Scientist: How does a small protein hold on to exposed strands and loops where aromatic, aliphatic and charged side chains lie together? It has to cover the greasy patches without stranding polar groups away from water. Our target is a ChsH2 rubredoxin-like zinc ribbon domain-containing protein from Burkholderiales.

The target sequence is: MADAKPAAALTVLPYLETVGGDVHLLATQCDECGYHTFPPSTVCPRCMSLAVRPLRLQGQGVLYSYTTLRHGQGTAYAGYVDFPERIRVFGHLGGYTDAAPPVCDSLVRVVAAEPVEGARTSAPVDFKFVAAEATR

The starting minibinder, 80 residues long, is: QLFFRIKDDPRTVIVEISVKEIRKALGKDYDESLIFQFMPSLAAPAIDKYGFKKFELSYEPFEDEDGDAWFSIELENLDQ

Predicted structure:
């Protein structure tokens, strides 16, 4: 196991944006080393540069991998999604069941989780990924 | 300034984050499930470096020596 490395501190940066009913994740792009990172940060976690800018991700990505979450009684899924902006983002997967589990390499889209007042006050997550062809 | 720590090798990635730093970043009334939403994304550089396609995810809350709360998650590479 390699030694623990300190990382850049997160700030209170926006990470979700809704435009015309479409939900987008907001990441950070580094102008020095070209790295893209999520959640957004005021400093690049790879090269420690302060020359970073917001990066809006497209609303769809490709499911790279998933795992089953063993929290609570039910089956929940989560996984890593690759976006065209060369970034991999972890998130919960919704709309899947044991009979219709996630399919790696399938298209998924970003959706808002069930709305809550003030965001983060009572919802388990703010966003999730669902099959791109899923209704609603 | 230290917000979270990542320990990694080809088989295992561990991310540790303090509740104090989470509250600074996400606000005082954060939801714990939102932490699980973010923490594995902090591992993305290691996932890219070692190619974790199949993995197991587990988590453990813990307290440090001063009684301060932390979260730790572990991703175990199943591709090896």
């Amino acid at each position: 196991m390699a030694d623990a490395k300190p990382a850049a501190a997160l700030t209170v940066l926006p990470y979700l944006e809704t435009v015309g009913g479409d939900v987008h994740l907001l990441a950070t792009q580094c102008d020095e080393c070209g790295y893209h990172t999520f959640p957004p940060s005021t400093v690049c976690p790879r090269c420690m540069s302060l020359a970073v800018r917001p990066l809006r991700l497209q609303g769809q990505g490709v499911l790279y991998s998933y795992t089953t979450l063993r929290h609570g009684q039910g089956t929940a899924y989560a996984g890593y999604v690759d976006f065209p902006e060369r970034i991999r983002v972890f998130g919960h997967l919704g709309g899947y069941t044991d009979a219709a589990p996630p399919v790696c390499d399938s298209l998924v889209r970003v959706v808002a989780a069930e709305p809550v007042e003030g965001a983060r006050t009572s919802a388990p997550v703010d966003f999730k990924f669902v099959a791109a062809e899923a209704t609603r | 300034q230290l917000f979270f720590r990542i320990k990694d090798d080809p088989r295992t990635v561990i991310v540790e984050i303090s509740v104090k730093e989470i509250r600074k970043a996400l606000g005082k009334d954060y939801d714990e499930s939102l932490i699980f939403q973010f923490m594995p994304s902090l591992a993305a550089p290691a996932i890219d470096k070692y190619g974790f396609k199949k993995f197991e995810l587990s988590y453990e809350p813990f307290e440090d020596e001063d009684g301060d709360a932390w979260f730790s998650i572990e991703l175990e590479n199943l591709d090896q």

Colleague: All the structures and binding effects here are computed, and only experiments could confirm them. Each variant is compared with the current lead, initially that starting design.

Scientist: Binder F38, in helix 2, rests against the target's Y15, F38 and P39. Would F38Y hurt how the binder sticks?

Colleague: Yes, it's predicted to hurt, so phenylalanine stays. Tyrosine keeps the same neighbors, but its hydroxyl may be costly to bury in a patch that prefers a nonpolar ring.

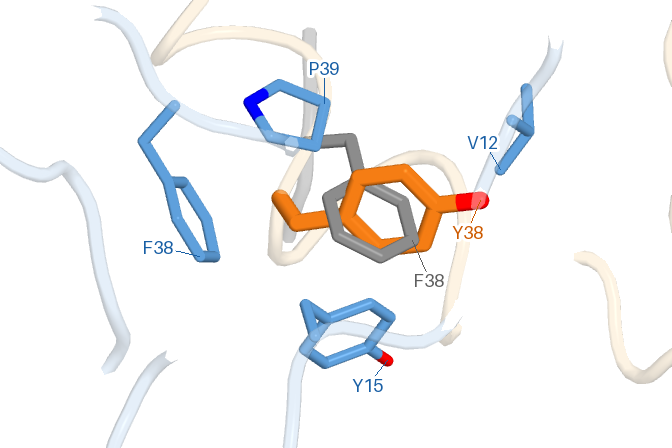
F38Y beside target V12, Y15, F38 and P39, with the old side chain gray, the new one orange and target residues blue. Each close-up shows one of several predicted models, with close polar atoms joined by dashes; the text follows the consensus of the predictions, so the two can differ.

Scientist: Binder F52 sits in a loop, just grazing target Y64 and S65. Does F52Q weaken the interaction?

Colleague: Yes, the modelled interaction weakens. Glutamine grazes the same residues, but the binder shifts, its E56 forming a salt bridge with target R70 and its F4 leaving target A7. Perhaps the ring supports the binder's own shape.

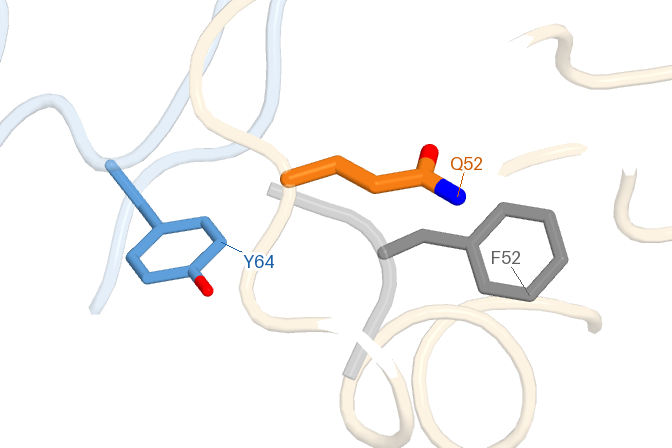
F52Q beside target Y64.

Scientist: Binder F3, in the opening loop, lies against target A9 and L10. Is binding lower or higher after F3H?

Colleague: Neither; it's predicted to be essentially the same, and the replacement isn't kept. Histidine makes no lasting contact, which suggests those contacts contribute little in this design.

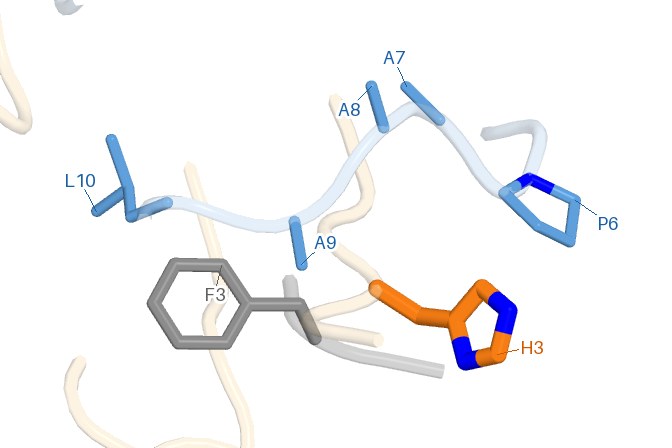
F3H with target residues P6 through L10.

Scientist: Binder I35, in helix 2, has no steady contact with the target. True or false: the I35V variant would outperform the current lead.

Colleague: True, it's expected to, and it becomes the current lead. Valine doesn't engage the target either, but binder L2 and F4 gain backbone hydrogen bonds with target A7 and K5, and binder F3 meets target P6. The smaller side chain may act indirectly, through the binder's own packing.

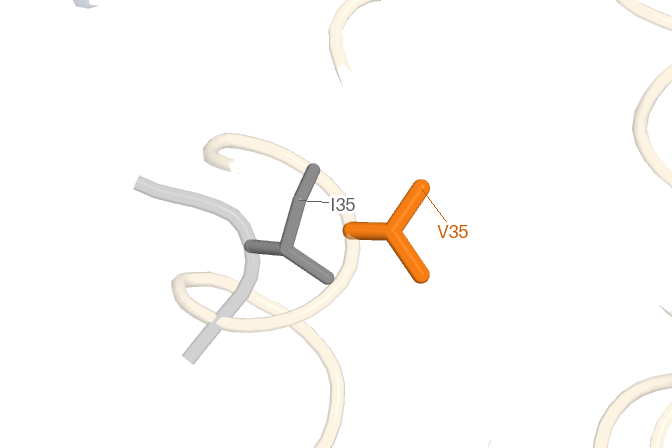
I35V, with no target residue near enough to draw.

Scientist: Binder D31, a loop residue, also lacks a steady target contact. Which direction does binding move with D31N?

Colleague: Upward, in the prediction, so the current lead now carries I35V/D31N. Asparagine finds no firm partner. Binder Y59 settles against target H71, while those recent backbone bonds disappear. Removing a negative charge may help, but the contacts don't explain the gain.

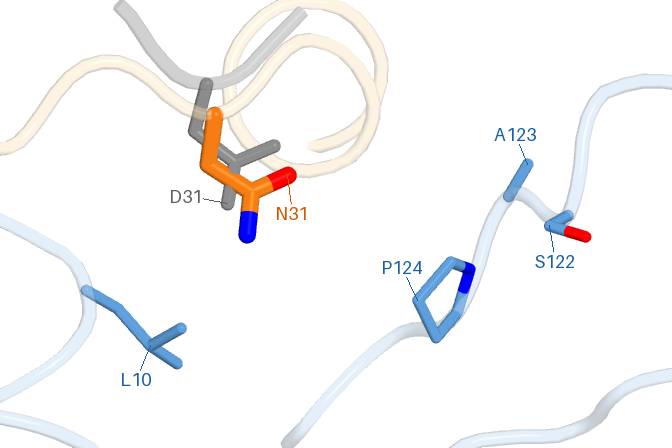
D31N with target L10, S122, A123 and P124.

Scientist: Binder Q37, in helix 2, lies against target V125 and F127 and hydrogen-bonds to D126, including its backbone. What's your best estimate: does Q37L strengthen, weaken or preserve binding?

Colleague: It weakens it greatly, by this estimate. Leucine keeps only target F127. Glutamine's reach and polar tip probably suit this spot together, and a shorter, branched hydrocarbon can't reproduce that fit.

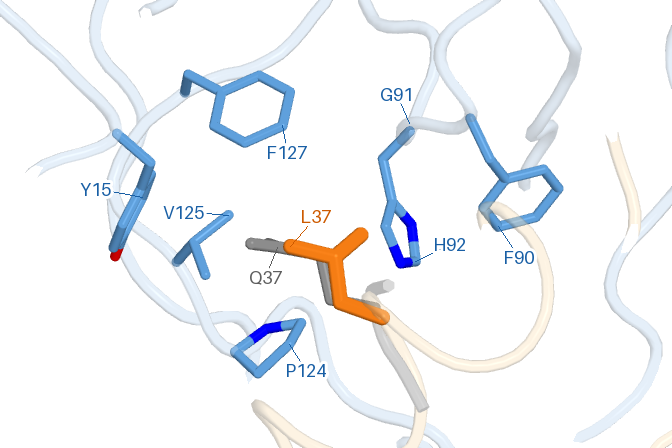
Q37L among target H92, P124, V125 and F127.

Scientist: Binder L75, in strand 5, leans on target Y80. Would L75F hurt binding?

Colleague: Yes, it's predicted to hurt badly. Phenylalanine still meets target Y80, so the contacts alone don't show why. The space may suit a leucine-sized nonpolar group and be cramped for a rigid ring.

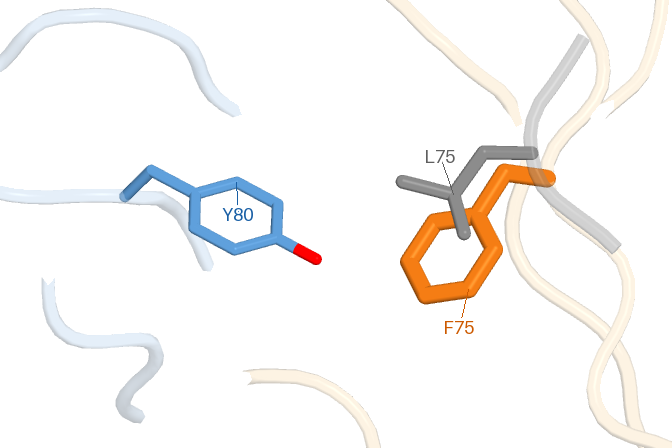
L75F beside target Y80.

Scientist: Back to binder F38, on the patch of target Y15, F38 and P39. Does F38R weaken the interaction?

Colleague: Yes, sharply, in the model. Arginine touches and hydrogen-bonds to target Y15 but gives up the rest of the patch. The binder shifts, and its Q37 trades target V125, D126 and F127 for H92. As with tyrosine, added polarity seems unwelcome here.

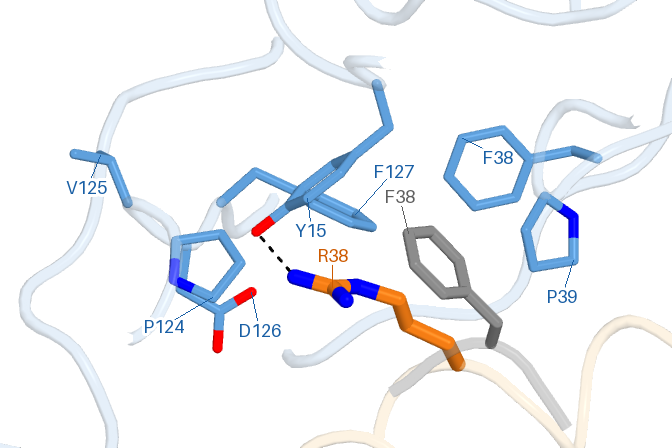
F38R with target Y15, F38, P39 and P124 through F127.

Scientist: Q1, at the binder's very tip, has no regular target partner. Is binding lower or higher after Q1G?

Colleague: Much lower, as computed. Glycine only brushes target A7, and binder K53 swaps a hydrogen bond to the backbone of target Y64 for one with Y66. Those small changes don't account for so large a loss.

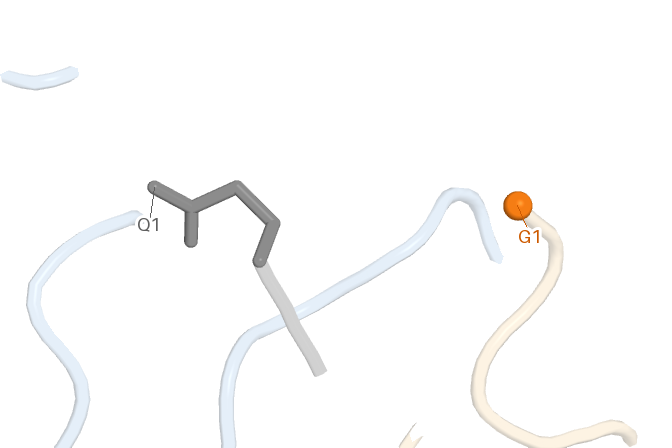
Q1G, with the old binder laid onto the new pose and no target residue near enough to draw.

Scientist: In the current lead, that loop residue, K53, rests on target Y64, hydrogen-bonds to its backbone and forms a salt bridge with target D105. True or false: the K53S variant would outperform the current lead.

Colleague: False, the two are predicted to tie, so lysine stays. Serine merely skims target Y64, S65 and Y66. The salt bridge may be worth little overall, since water competes well for exposed charges.

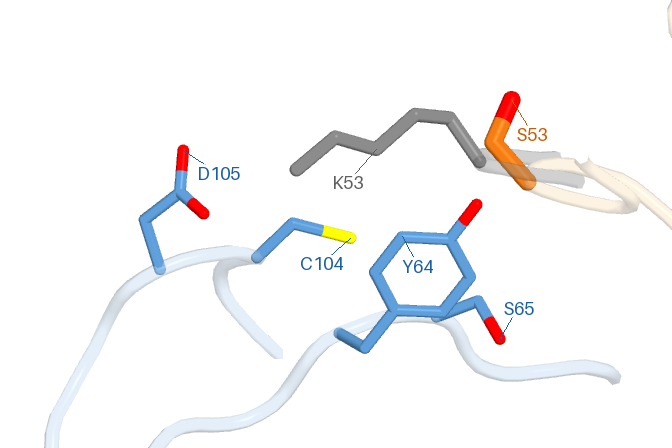
K53S with target Y64, S65, C104 and D105.

Scientist: Binder F55, in strand 3, covers target S65, Y66, T67 and Y80, and its backbone hydrogen-bonds to T67. Which direction does binding move with F55L?

Colleague: Downward, by the calculation. Leucine still touches target T67 and Y80 but loses S65, Y66 and the hydrogen bond. A broad, flat ring probably covers this strand surface better.

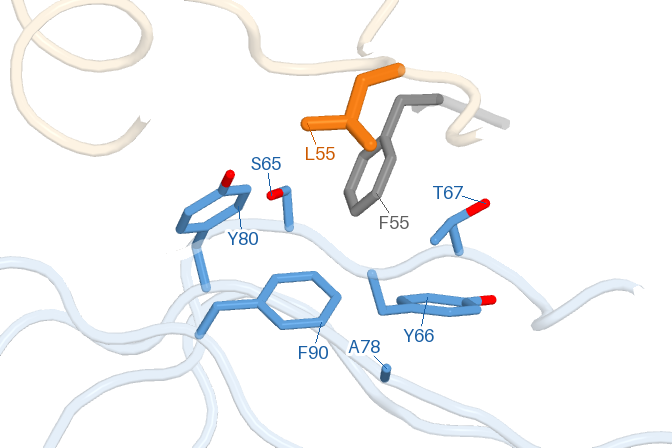
F55L with target S65, Y66, T67, Y80 and F90.

Scientist: Binder D29 is in a loop and makes no sustained target contact. Would you estimate that D29L strengthens, weakens or preserves binding?

Colleague: It strengthens it, by this estimate, and the current lead becomes D29L/D31N/I35V. Leucine has no steady contact itself, but the pose moves: binder F3 and F4 reach target P45, and binder A25 meets target L10. Binder Q37 loses its bond to the target D126 backbone, and binder Y59 leaves target H71. Exchanging a charge for hydrocarbon may favor this new seating.

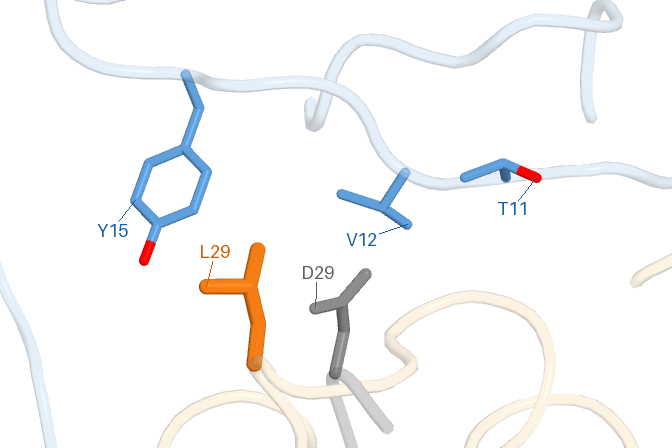
D29L with target T11, V12 and Y15.

Scientist: Binder S41, in helix 2, touches target F38 and hydrogen-bonds to the backbone of target F90. Would S41A hurt?

Colleague: Yes, it's expected to hurt a great deal. Alanine loses the bond and hardly reaches target F38, while binder P45 parts from target Y35. The small hydroxyl likely anchors the helix by satisfying a backbone group otherwise left without a partner.

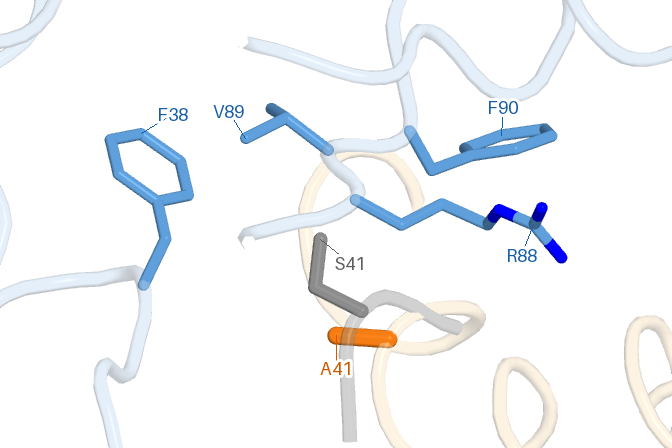
S41A with target F38, R88, V89 and F90.

Scientist: Binder Q37 now just nestles against target V125 and F127. Does Q37N weaken the interaction?

Colleague: Yes, the predicted interaction is far weaker. Asparagine keeps target V125 and hydrogen-bonds to H92 but loses F127. Both it and leucine are shorter than glutamine, so reach appears to matter, and an amide alone isn't enough.

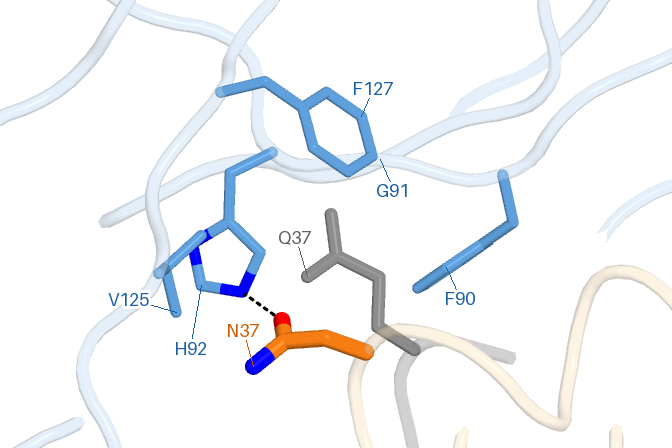
Q37N with target H92, V125 and F127.

Scientist: In this pose, binder F55 touches target F90 as well as S65, Y66, T67 and Y80, still with its backbone bond to T67. Is binding lower or higher after F55L here?

Colleague: Lower again, in the model. This time the hydrogen bond survives, but leucine leaves target S65, Y66 and F90. That points to lost coverage as the common cause.

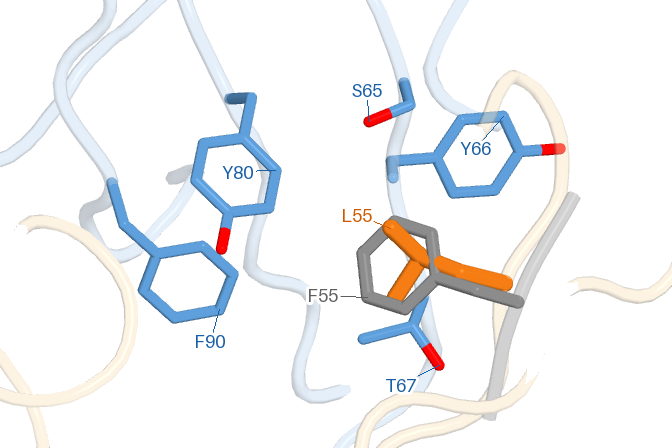
F55L with target S65, Y66, T67, Y80 and F90.

Scientist: Binder P45, in helix 2, sits against target Y35 and R46. True or false: the P45E variant would outperform the current lead.

Colleague: False, it's predicted to fall far short. Glutamate touches and hydrogen-bonds to target Y35 and forms a salt bridge with R46, yet the binder shifts and its F3 and F4 leave target P45. Proline's compact ring may set a fit that the new polar bonds can't make up for.

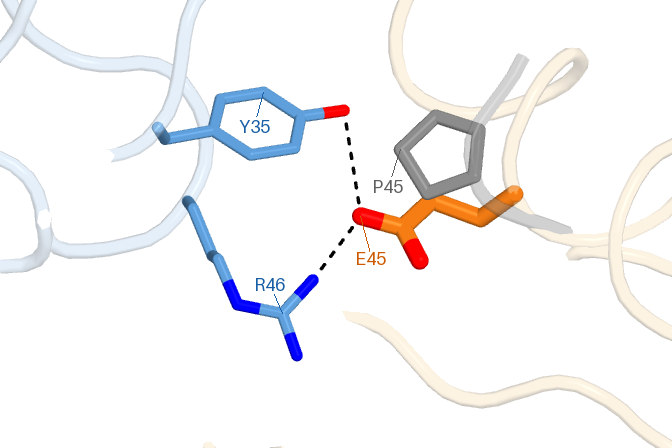
P45E with target Y35 and R46.

Scientist: Binder L75 still rests on target Y80. Which direction does binding move with L75D?

Colleague: Steeply downward, as modelled. Aspartate loses that contact, and a charge probably suits this spot beside an aromatic ring poorly. Taken with phenylalanine, it suggests that both size and nonpolar character count.

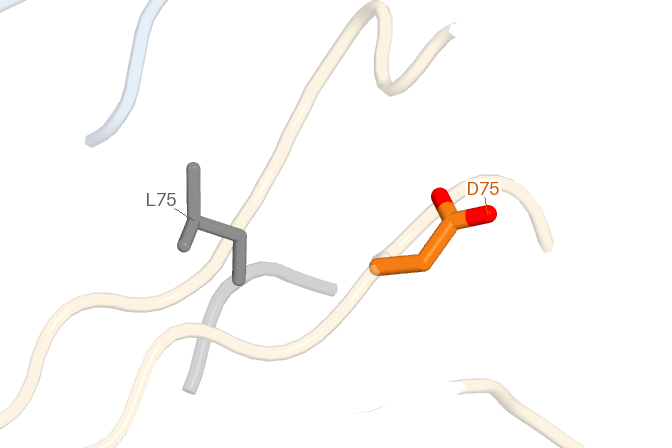
L75D, with the old binder laid onto the new pose and no target residue near enough to draw.

Scientist: Binder K53 retains its contact and hydrogen bond with target Y64 and its salt bridge with D105. Does K53R strengthen, weaken or preserve binding, by your estimate?

Colleague: It preserves it, by this estimate, so lysine remains. Arginine keeps those interactions and adds a backbone hydrogen bond with target Y66. Since serine also tied, the position seems tolerant.

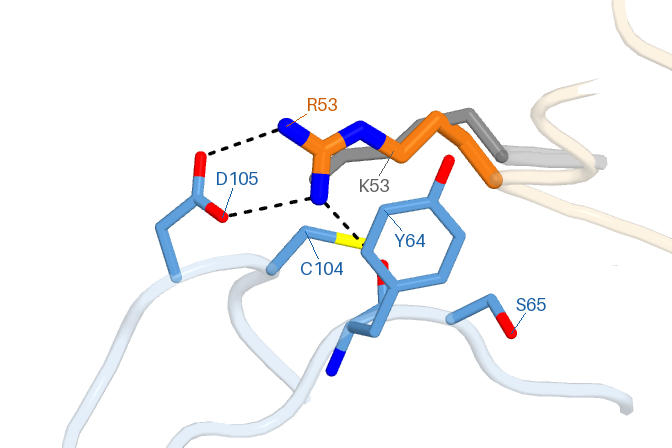
K53R with target Y64, S65, C104 and D105.

Scientist: Which design comes out best overall?

Colleague: The one carrying D29L/D31N/I35V, predicted to bind far better than the start, with a confidently modelled interface.

Its sequence is: QLFFRIKDDPRTVIVEISVKEIRKALGKLYNESLVFQFMPSLAAPAIDKYGFKKFELSYEPFEDEDGDAWFSIELENLDQ

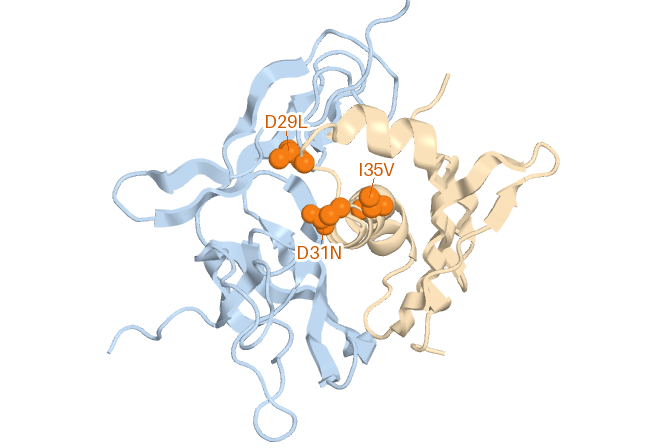
The final complex, with the target pale blue, the binder pale orange and the side chains that differ from the start as orange spheres.

Scientist: So what does this target want from a binder?

Colleague: The predictions favor an interface carried by the binder's helix 2 and neighboring strands. On the helix, they favor glutamine at 37 to span target V125 and F127, phenylalanine at 38 for the patch around target Y15, serine at 41 to bond with the target F90 backbone, and proline at 45 against target Y35 and R46. On the strands, they favor phenylalanine's breadth at 55 and leucine at 75, both meeting target Y80.

Binder position 53 looks forgiving, while F52 and Q1 seem worth keeping despite little direct contact. The predicted gains come from positions without steady target contact: uncharged residues at 29 and 31, and a smaller one at 35. The predictions argue against adding polarity at 38, shortening 37, removing the hydroxyl at 41, shrinking 55, putting bulk or charge at 75, and trading the snug fit at 45 for a salt bridge.